The target is a CENP-V/GFA domain-containing protein from Actinomycetota.

Target sequence: MTQTGRCLCGEISYEFSGDLIATAVCHCDHCQRQSGAAFSVNLIMHVDQVTVTGPIKTFEDRGEKGDAVYVHRRFCGRCGSPILSELVEPPGLVALKAGTLDDRTVVQPQVQAWCVDKQPWVDLGELHAMERE

Starting minibinder sequence: QKLLVKEMIRRHFDFLNLIKAAFKNYVDHSDNYEDLEKEYKKFKEEFEKAKKLVKELLDDDDDDYDEEAQEEIYEEMDDLLTVRVPEFLKLANQ

Modelled complex:
């Protein structure tokens, strides 16, 4: 089954198919800053499952020391929508940002990660919580 | 260079830990409990083997120059992603 999404302005679109590895909420600081929200919601899949169309931009997110890129954050340069993050490690995996889906109602988170950064007013109930990843 | 390798291994492992949690969620919410639980158990057993190897590598200071140990860890972690994950998903999505 093929699913589709786009950035706010529509210049970036994508489609993906196949099974998701996982659907995860991430509370980390970088996800909060990039999204402008309390957390990100991520569809985790292999990069081969998704095709992106349009002039997407990349921010090379570096670790605490700023030495090595650990995530390539891909976004629309015109409207700012975060589209997906491509992991350096493990290679070949992406976290697609669920808020950009055309049909967002199919999203079913299974786990919440980086709860050490979770905002105190956020309560995702019984969703399995990991202090970090 | 040595610190970079340990950081890459740690991040790779941490991501497998997230997958393990997501797979536990699949098991807990599945009508196909017996078959899915058996496959989850295989994933968990291999995950624990990788966890032990990673812990041994990271417990000391950063004087790890043992290329064979690093290769073994990546082989175990890659087997989880390329073998155990697809086998589990076949059952979870039936």
């Amino acid at each position: 089954m093929t699913q589709t999404g786009r950035c706010l302005c529509g210049e970036i679109s994508y489609e993906f198919s196949g099974d998701l590895i996982a659907t995860a909420v991430c509370h980390c600081d970088h996800c909060q800053r990039q999204s402008g929200a309390a957390f990100s919601v991520n569809l985790i899949m292999h990069v081969d499952q998704v095709t992106v169309t349009g002039p997407i931009k990349t921010f090379e997110d570096r670790g605490e020391k700023g030495d090595a890129v650990y995530v390539h954050r891909r976004f629309c340069g015109r409207c700012g929508s975060p589209i997906l993050s491509e992991l350096v490690e493990p290679p070949g995996l992406v976290a697609l940002k669920a808020g950009t889906l055309d049909d967002r109602t199919v999203v079913q988170p299974q786990v919440q990660a980086w709860c050490v950064d979770k905002q105190p007013w956020v309560d995702l109930g019984e969703l399995h919580a990991m202090e970090r990843e | 260079q040595k610190l970079l390798v340990k950081e890459m291994i740690r991040r790779h492992f941490d991501f497998l830990n997230l997958i393990k949690a997501a797979f536990k969620n699949y098991v807990d919410h599945s009508d196909n409990y017996e078959d899915l639980e058996k496959e989850y158990k295989k994933f968990k057993e291999e995950f624990e083997k990788a966890k032990k190897l990673v812990k041994e590598l990271l417990d000391d200071d950063d004087d790890d120059y043992d290329e064979e140990a690093q290769e073994e860890i990546y082989e175990e972690m890659d087997d989880l992603l390329t073998v155990r994950v697809p086998e589990f998903l076949k059952l979870a999505n039936q």

All structures and binding outcomes described here come from computation, not from measurement.

The first mutant combines R11V and A22I in helix 1 of the binder, where R11 rests against target Y70 and A22 against target A22 and Q110. Predicted affinity falls sharply, and no reliable complex emerges. Valine may be too short to reach the tyrosine, or isoleucine too bulky for the alanine's space, but the pair cannot be separated.

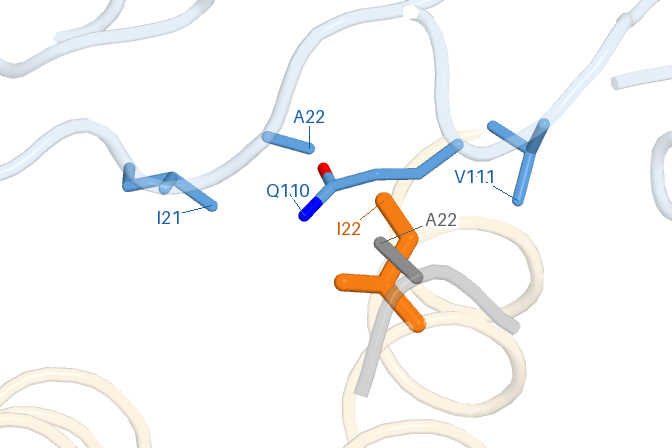
A22I near target I21, A22, Q110 and V111, with the old side chain gray, the new one orange and target residues blue. Each close-up shows one of several predicted models, with close polar atoms joined by dashes; the text counts only contacts that most of the models share.

L18D and F23N also lie in helix 1. Binder L18 contacts target A24 and M130, while F23 only grazes target I21. The pair is computed to be highly unfavorable, with no dependable binding mode. Both edits put polar groups in place of hydrophobic ones, so either could be responsible.

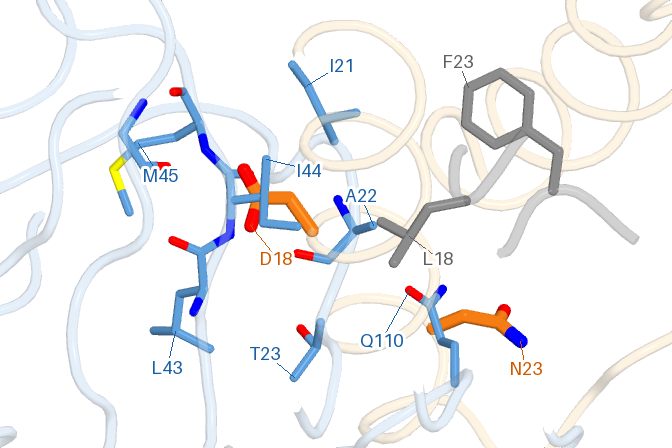
L18D and F23N, laid onto the earlier pose, near target residues including I21, A22, I44 and Q110.

F23Y alone adds a hydroxyl to the ring at the edge of target I21. It is predicted to diminish binding greatly. The tyrosine hydrogen-bonds to the backbone of target I21, but binder A21, A22 and L89 lose contact with target V111, A22 and I21, respectively. Accommodating the hydroxyl may shift the binder at the expense of its packing.

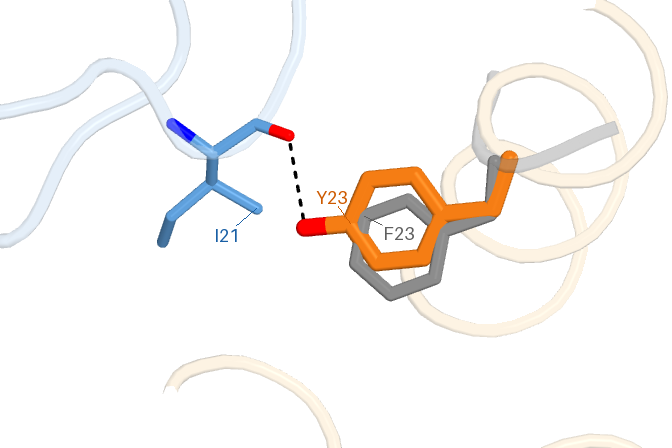
F23Y beside target I21.

F23D replaces the same lightly touching ring with a short acid. Predicted affinity drops steeply, and the binder cannot be placed with confidence. Given how little target it touches, the phenylalanine may matter mainly by supporting the binder's own helices.

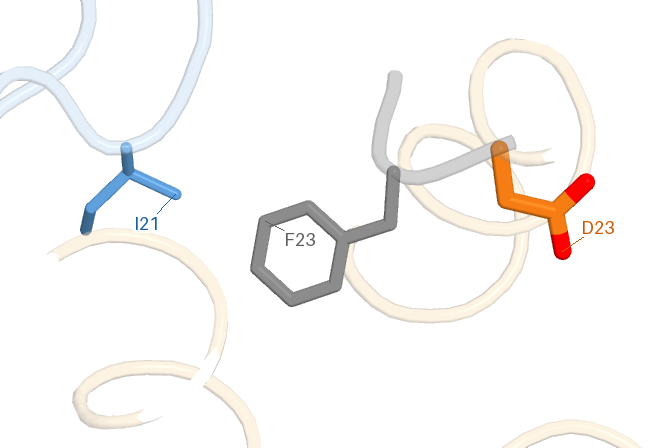
F23D, laid onto the earlier pose, beside target I21.

D60L alters a binder loop residue that has no stable contact with the target. Predicted affinity is essentially unchanged, and the starting design remains the running best. The leucine makes no stable contact either, which probably explains the indifference, although binder A21 loses its contact with target V111.

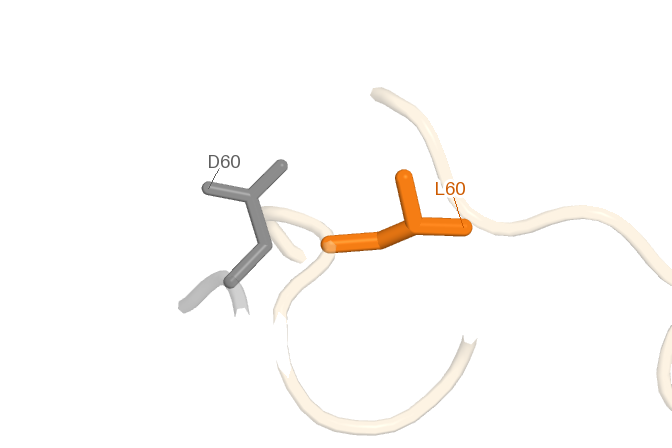
D60L, with no target residue close enough to be drawn.

In helix 1, Y26E changes a ring that lies against target Q110. This edit is computed to be strongly unfavorable. The glutamate hydrogen-bonds to Q110 and some contacts appear elsewhere, but binder H12 loses its hydrogen bond to target E89, and binder F15 parts from target I44 and P90. The ring may help seat the whole helix in a way that a hydrogen bond cannot.

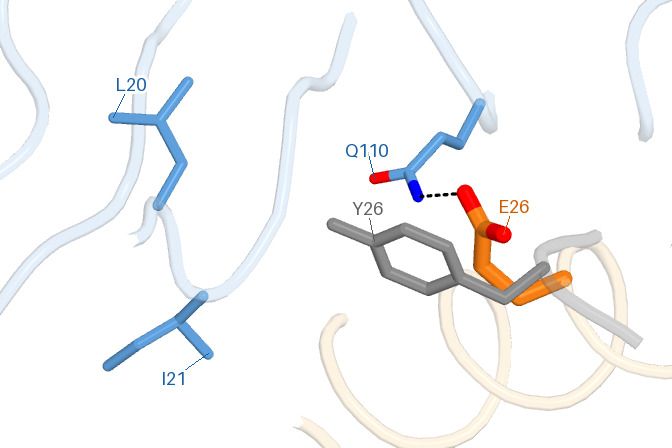
Y26E near target L20, I21 and Q110.

R11K and L18T act on the binder residues that touch target Y70 and target A24 and M130, respectively. Together they are predicted to diminish binding severely, leaving no credible pose. Lysine keeps the charge but lacks arginine's flat guanidinium, and threonine is shorter and more polar than leucine. Either change might weaken the packing.

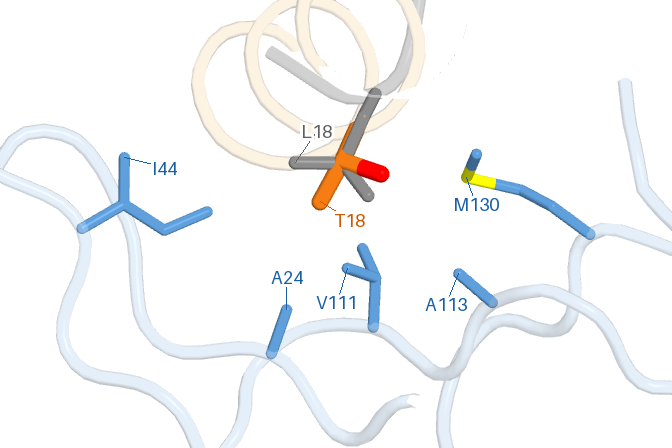
L18T near target A24, I44, V111, A113 and M130.

L89H edits helix 3, where the binder's leucine leans on target I21. Predicted affinity falls a long way, and the docking becomes uncertain. A polar, rigid imidazole is probably a poor partner for that aliphatic side chain.

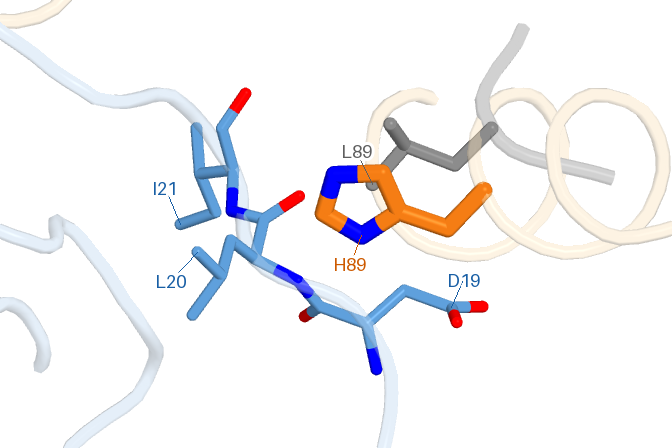
L89H near target D19, L20 and I21.

The next mutant pairs A21S, at the helix 1 contact with target V111, with L89F, at the contact with target I21. The combination is computed to be very unfavorable and yields no trustworthy complex. A hydroxyl beside valine or an oversized ring beside isoleucine could each account for this.

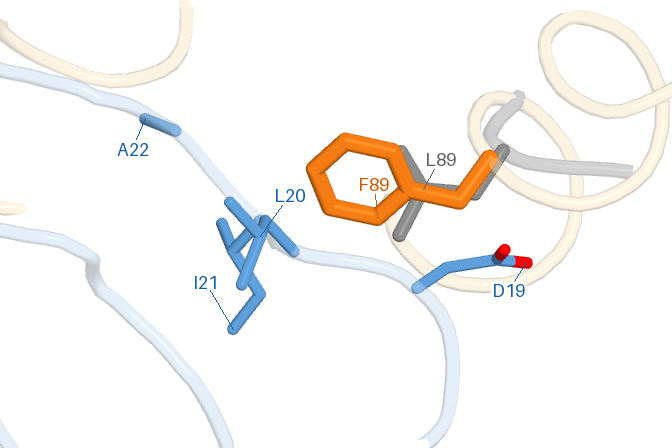
L89F, laid onto the earlier pose, near target D19, L20, I21 and A22.

F15A is combined with F23Y. Binder F15, in helix 1, sits in a hydrophobic patch formed by target I44, L87, P90 and L93, while F23 skims target I21. Predicted affinity plunges, and no pose is well defined. Alanine would leave the patch largely unfilled, but F23Y is damaging by itself, so the cost of F15A is unclear.

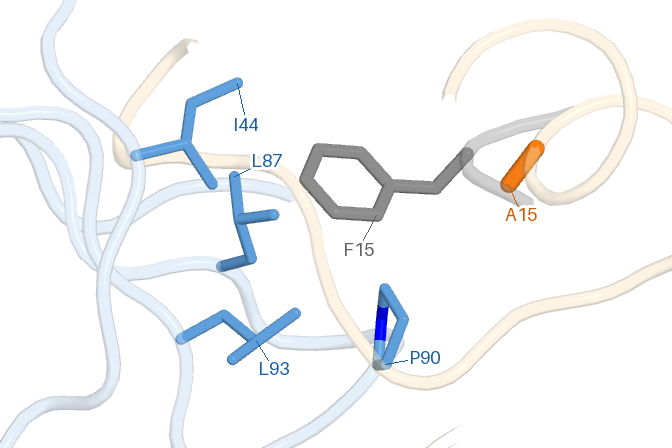
F15A, laid onto the earlier pose, near target I44, L87, P90 and L93.

L3Q and F15I change a helix 1 leucine that just brushes target K65 and the phenylalanine in that hydrophobic patch. The mutant is predicted to diminish binding substantially. Binder Q3 has no lasting target contact, and I15 keeps target L87 and P90 but no longer reaches I44 or L93. Binder A21 also leaves target V111, while binder L89 picks up target L20. Poorer filling of the patch is the likelier cause, though neither edit is tested alone.

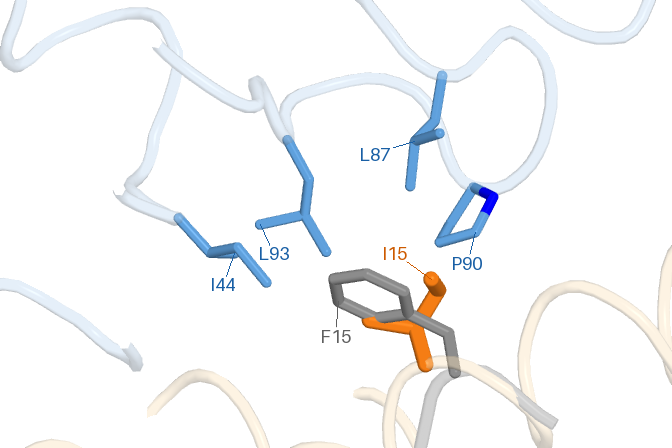
F15I near target I44, L87, P90 and L93.

L18F enlarges the binder side chain that meets target A24 and M130. On its own it is computed to be deeply unfavorable, with no convincing placement of the binder. Hydrophobicity is evidently not enough here, and the site may need leucine's size and shape.

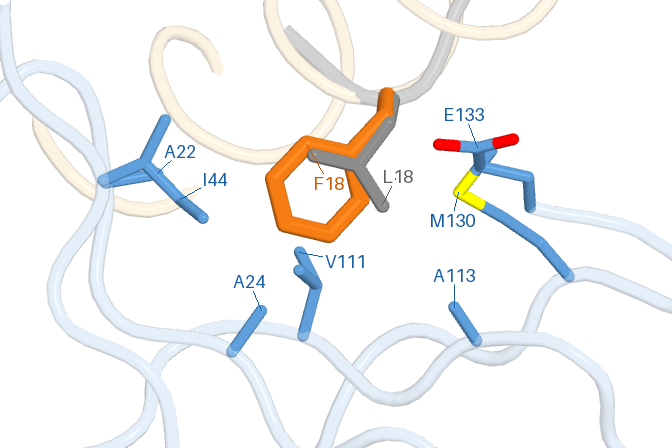
L18F among target residues including A24, I44, V111 and M130.

N17V comes with F23I. Binder N17, in helix 1, touches target M130 and E133 and hydrogen-bonds to the E133 backbone, while F23 lies at the margin of target I21. Predicted affinity is much lower, and the pose is unresolved. Valine cannot make that side-chain hydrogen bond, and both new residues are β-branched, which may strain the helix.

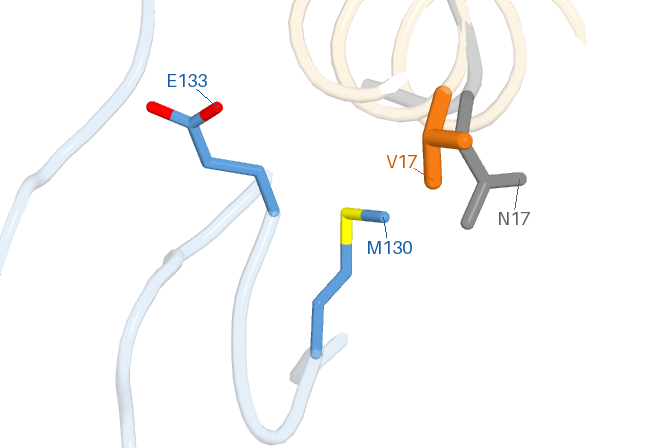
N17V, laid onto the earlier pose, near target M130 and E133.

M8R and H12W sit a turn apart in helix 1. Binder M8 scarcely reaches target E89, whereas H12 hydrogen-bonds to it and packs against both E89 and P90. The pair is predicted to boost binding and becomes the running best. R8 forms a salt bridge with target E89, and W12 retains the histidine's interactions while extending to target P91. Binder A22 also gains a backbone hydrogen bond to target Q110, and binder L89 reaches target D19. Charge pairing and a broader ring against the prolines are both plausible contributors, but their shares are unknown.

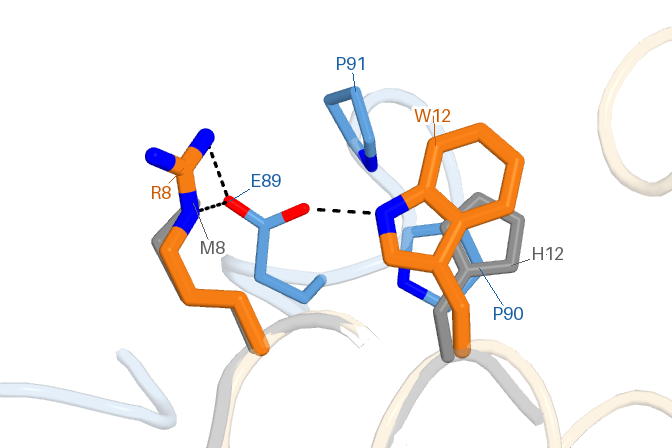
M8R and H12W near target E89, P90 and P91.

On this new background, L81T alters a helix 3 residue that touches target P90. Predicted affinity falls. Threonine still meets P90, but binder W12 loses its hydrogen bond to target E89 and its contact with P91, and binder L89 slips off target D19. The leucine may help hold the tryptophan against this target loop.

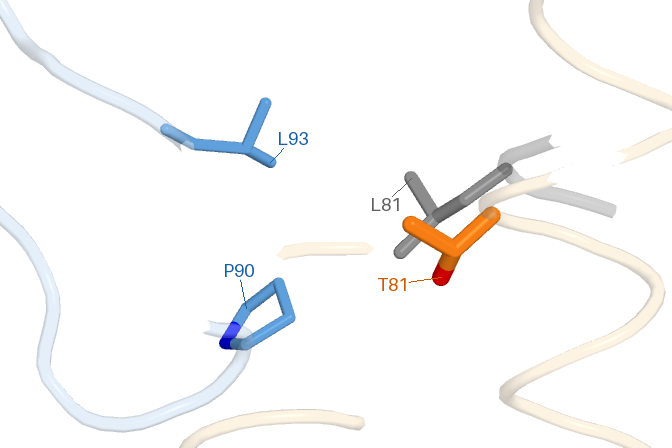
L81T near target P90 and L93.

R8I and F23Y change the arginine that pairs with target E89 and the ring bordering target I21. The mutant is computed to be unfavorable relative to the running best. I8 touches E89 but cannot form a salt bridge. Y23 again bonds to the backbone of target I21, while binder A21 loses target V111 and binder A22 loses both target A22 and its hydrogen bond to Q110. Since this resembles the effect of F23Y alone, the decline cannot be assigned to the missing salt bridge.

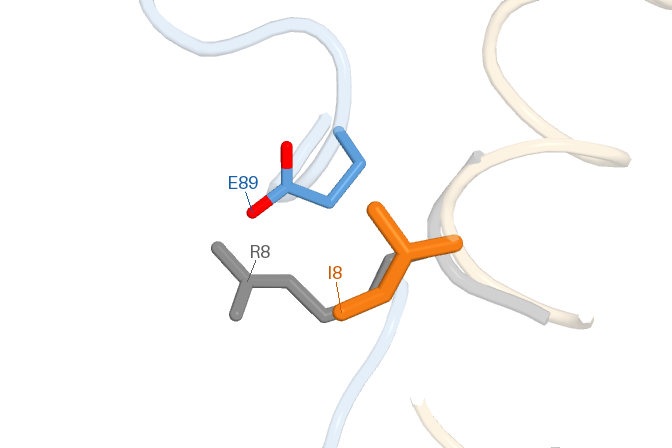
R8I beside target E89.

I19V removes a methyl group from a helix 1 residue that contacts target I21. Predicted affinity rises, and the edit joins M8R and H12W in the running best. Valine still packs against I21, so the contacts do not explain the gain, although a smaller side chain might fit more comfortably.

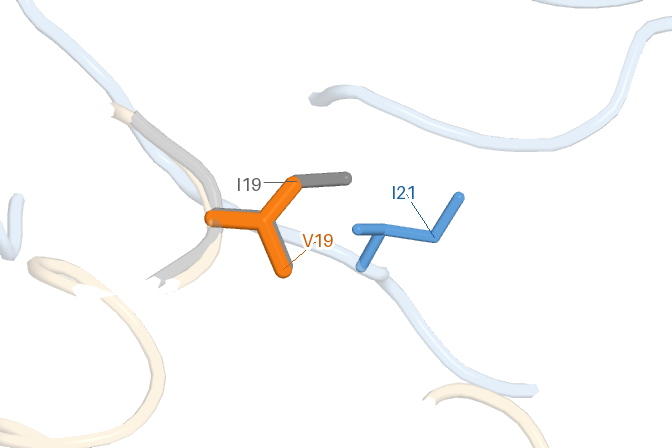
I19V beside target I21.

D14N is tested with L89R. Binder D14, in helix 1, lies against the like-charged target E133, and binder L89 now spans target D19, L20 and I21. The pair is predicted to diminish binding and is not kept. N14 hydrogen-bonds to E133, and R89 bonds to target H46, Q49 and the D19 backbone. However, R89 gives up target L20, and binder Y26 loses a hydrogen bond it had been making to that residue's backbone. The new polar contacts may not repay the lost packing, and the effect of D14N alone remains unknown.

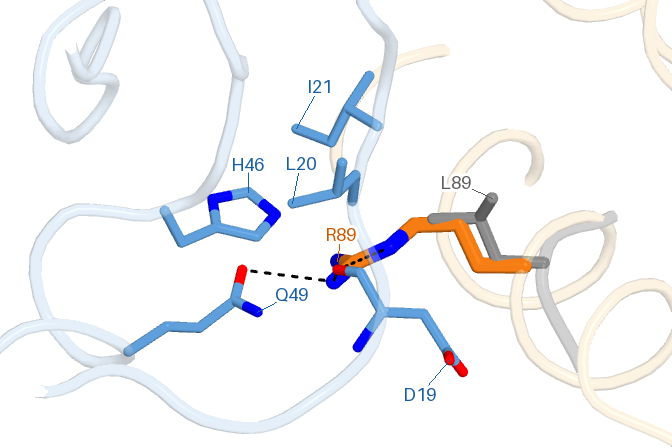
L89R near target D19, L20, I21, H46 and Q49.

The best design overall carries M8R, H12W and I19V. It has a confidently modelled interface and is predicted to bind far better than the starting design.

Final sequence: QKLLVKERIRRWFDFLNLVKAAFKNYVDHSDNYEDLEKEYKKFKEEFEKAKKLVKELLDDDDDDYDEEAQEEIYEEMDDLLTVRVPEFLKLANQ

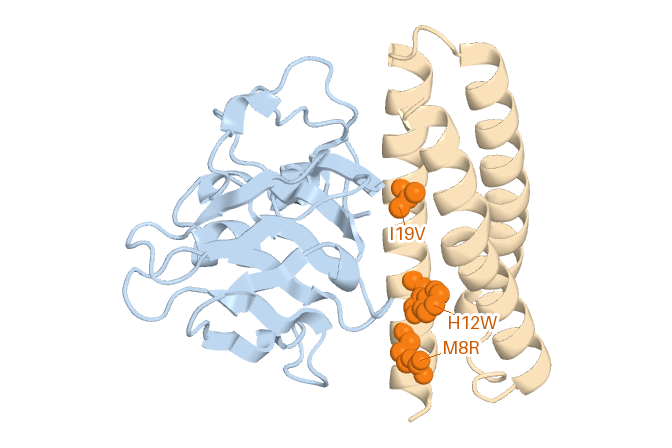
The final complex, with the target pale blue, the binder pale orange and the side chains that differ from the start as orange spheres.

Against this target, the predictions favor a closely fitted hydrophobic face on helix 1, backed by helix 3. Binder F15 fills the patch of target I44, L87, P90 and L93, binder L18 meets target A24, and the small binder residues A21 and A22 lie against target V111 and A22. Target I21 suits aliphatic partners, namely binder V19, V85 and L89. At the target's E89–P91 loop, the favored combination is arginine at binder position 8 and tryptophan at 12, with leucine retained at 81. Binder Y26 is best kept against target Q110, and F23 kept as phenylalanine despite its slight contact.

The predictions disfavor an aromatic ring at binder position 18, tyrosine or aspartate at 23, glutamate at 26, threonine at 81 and histidine at 89. More generally, they argue against trading established packing for a new hydrogen bond.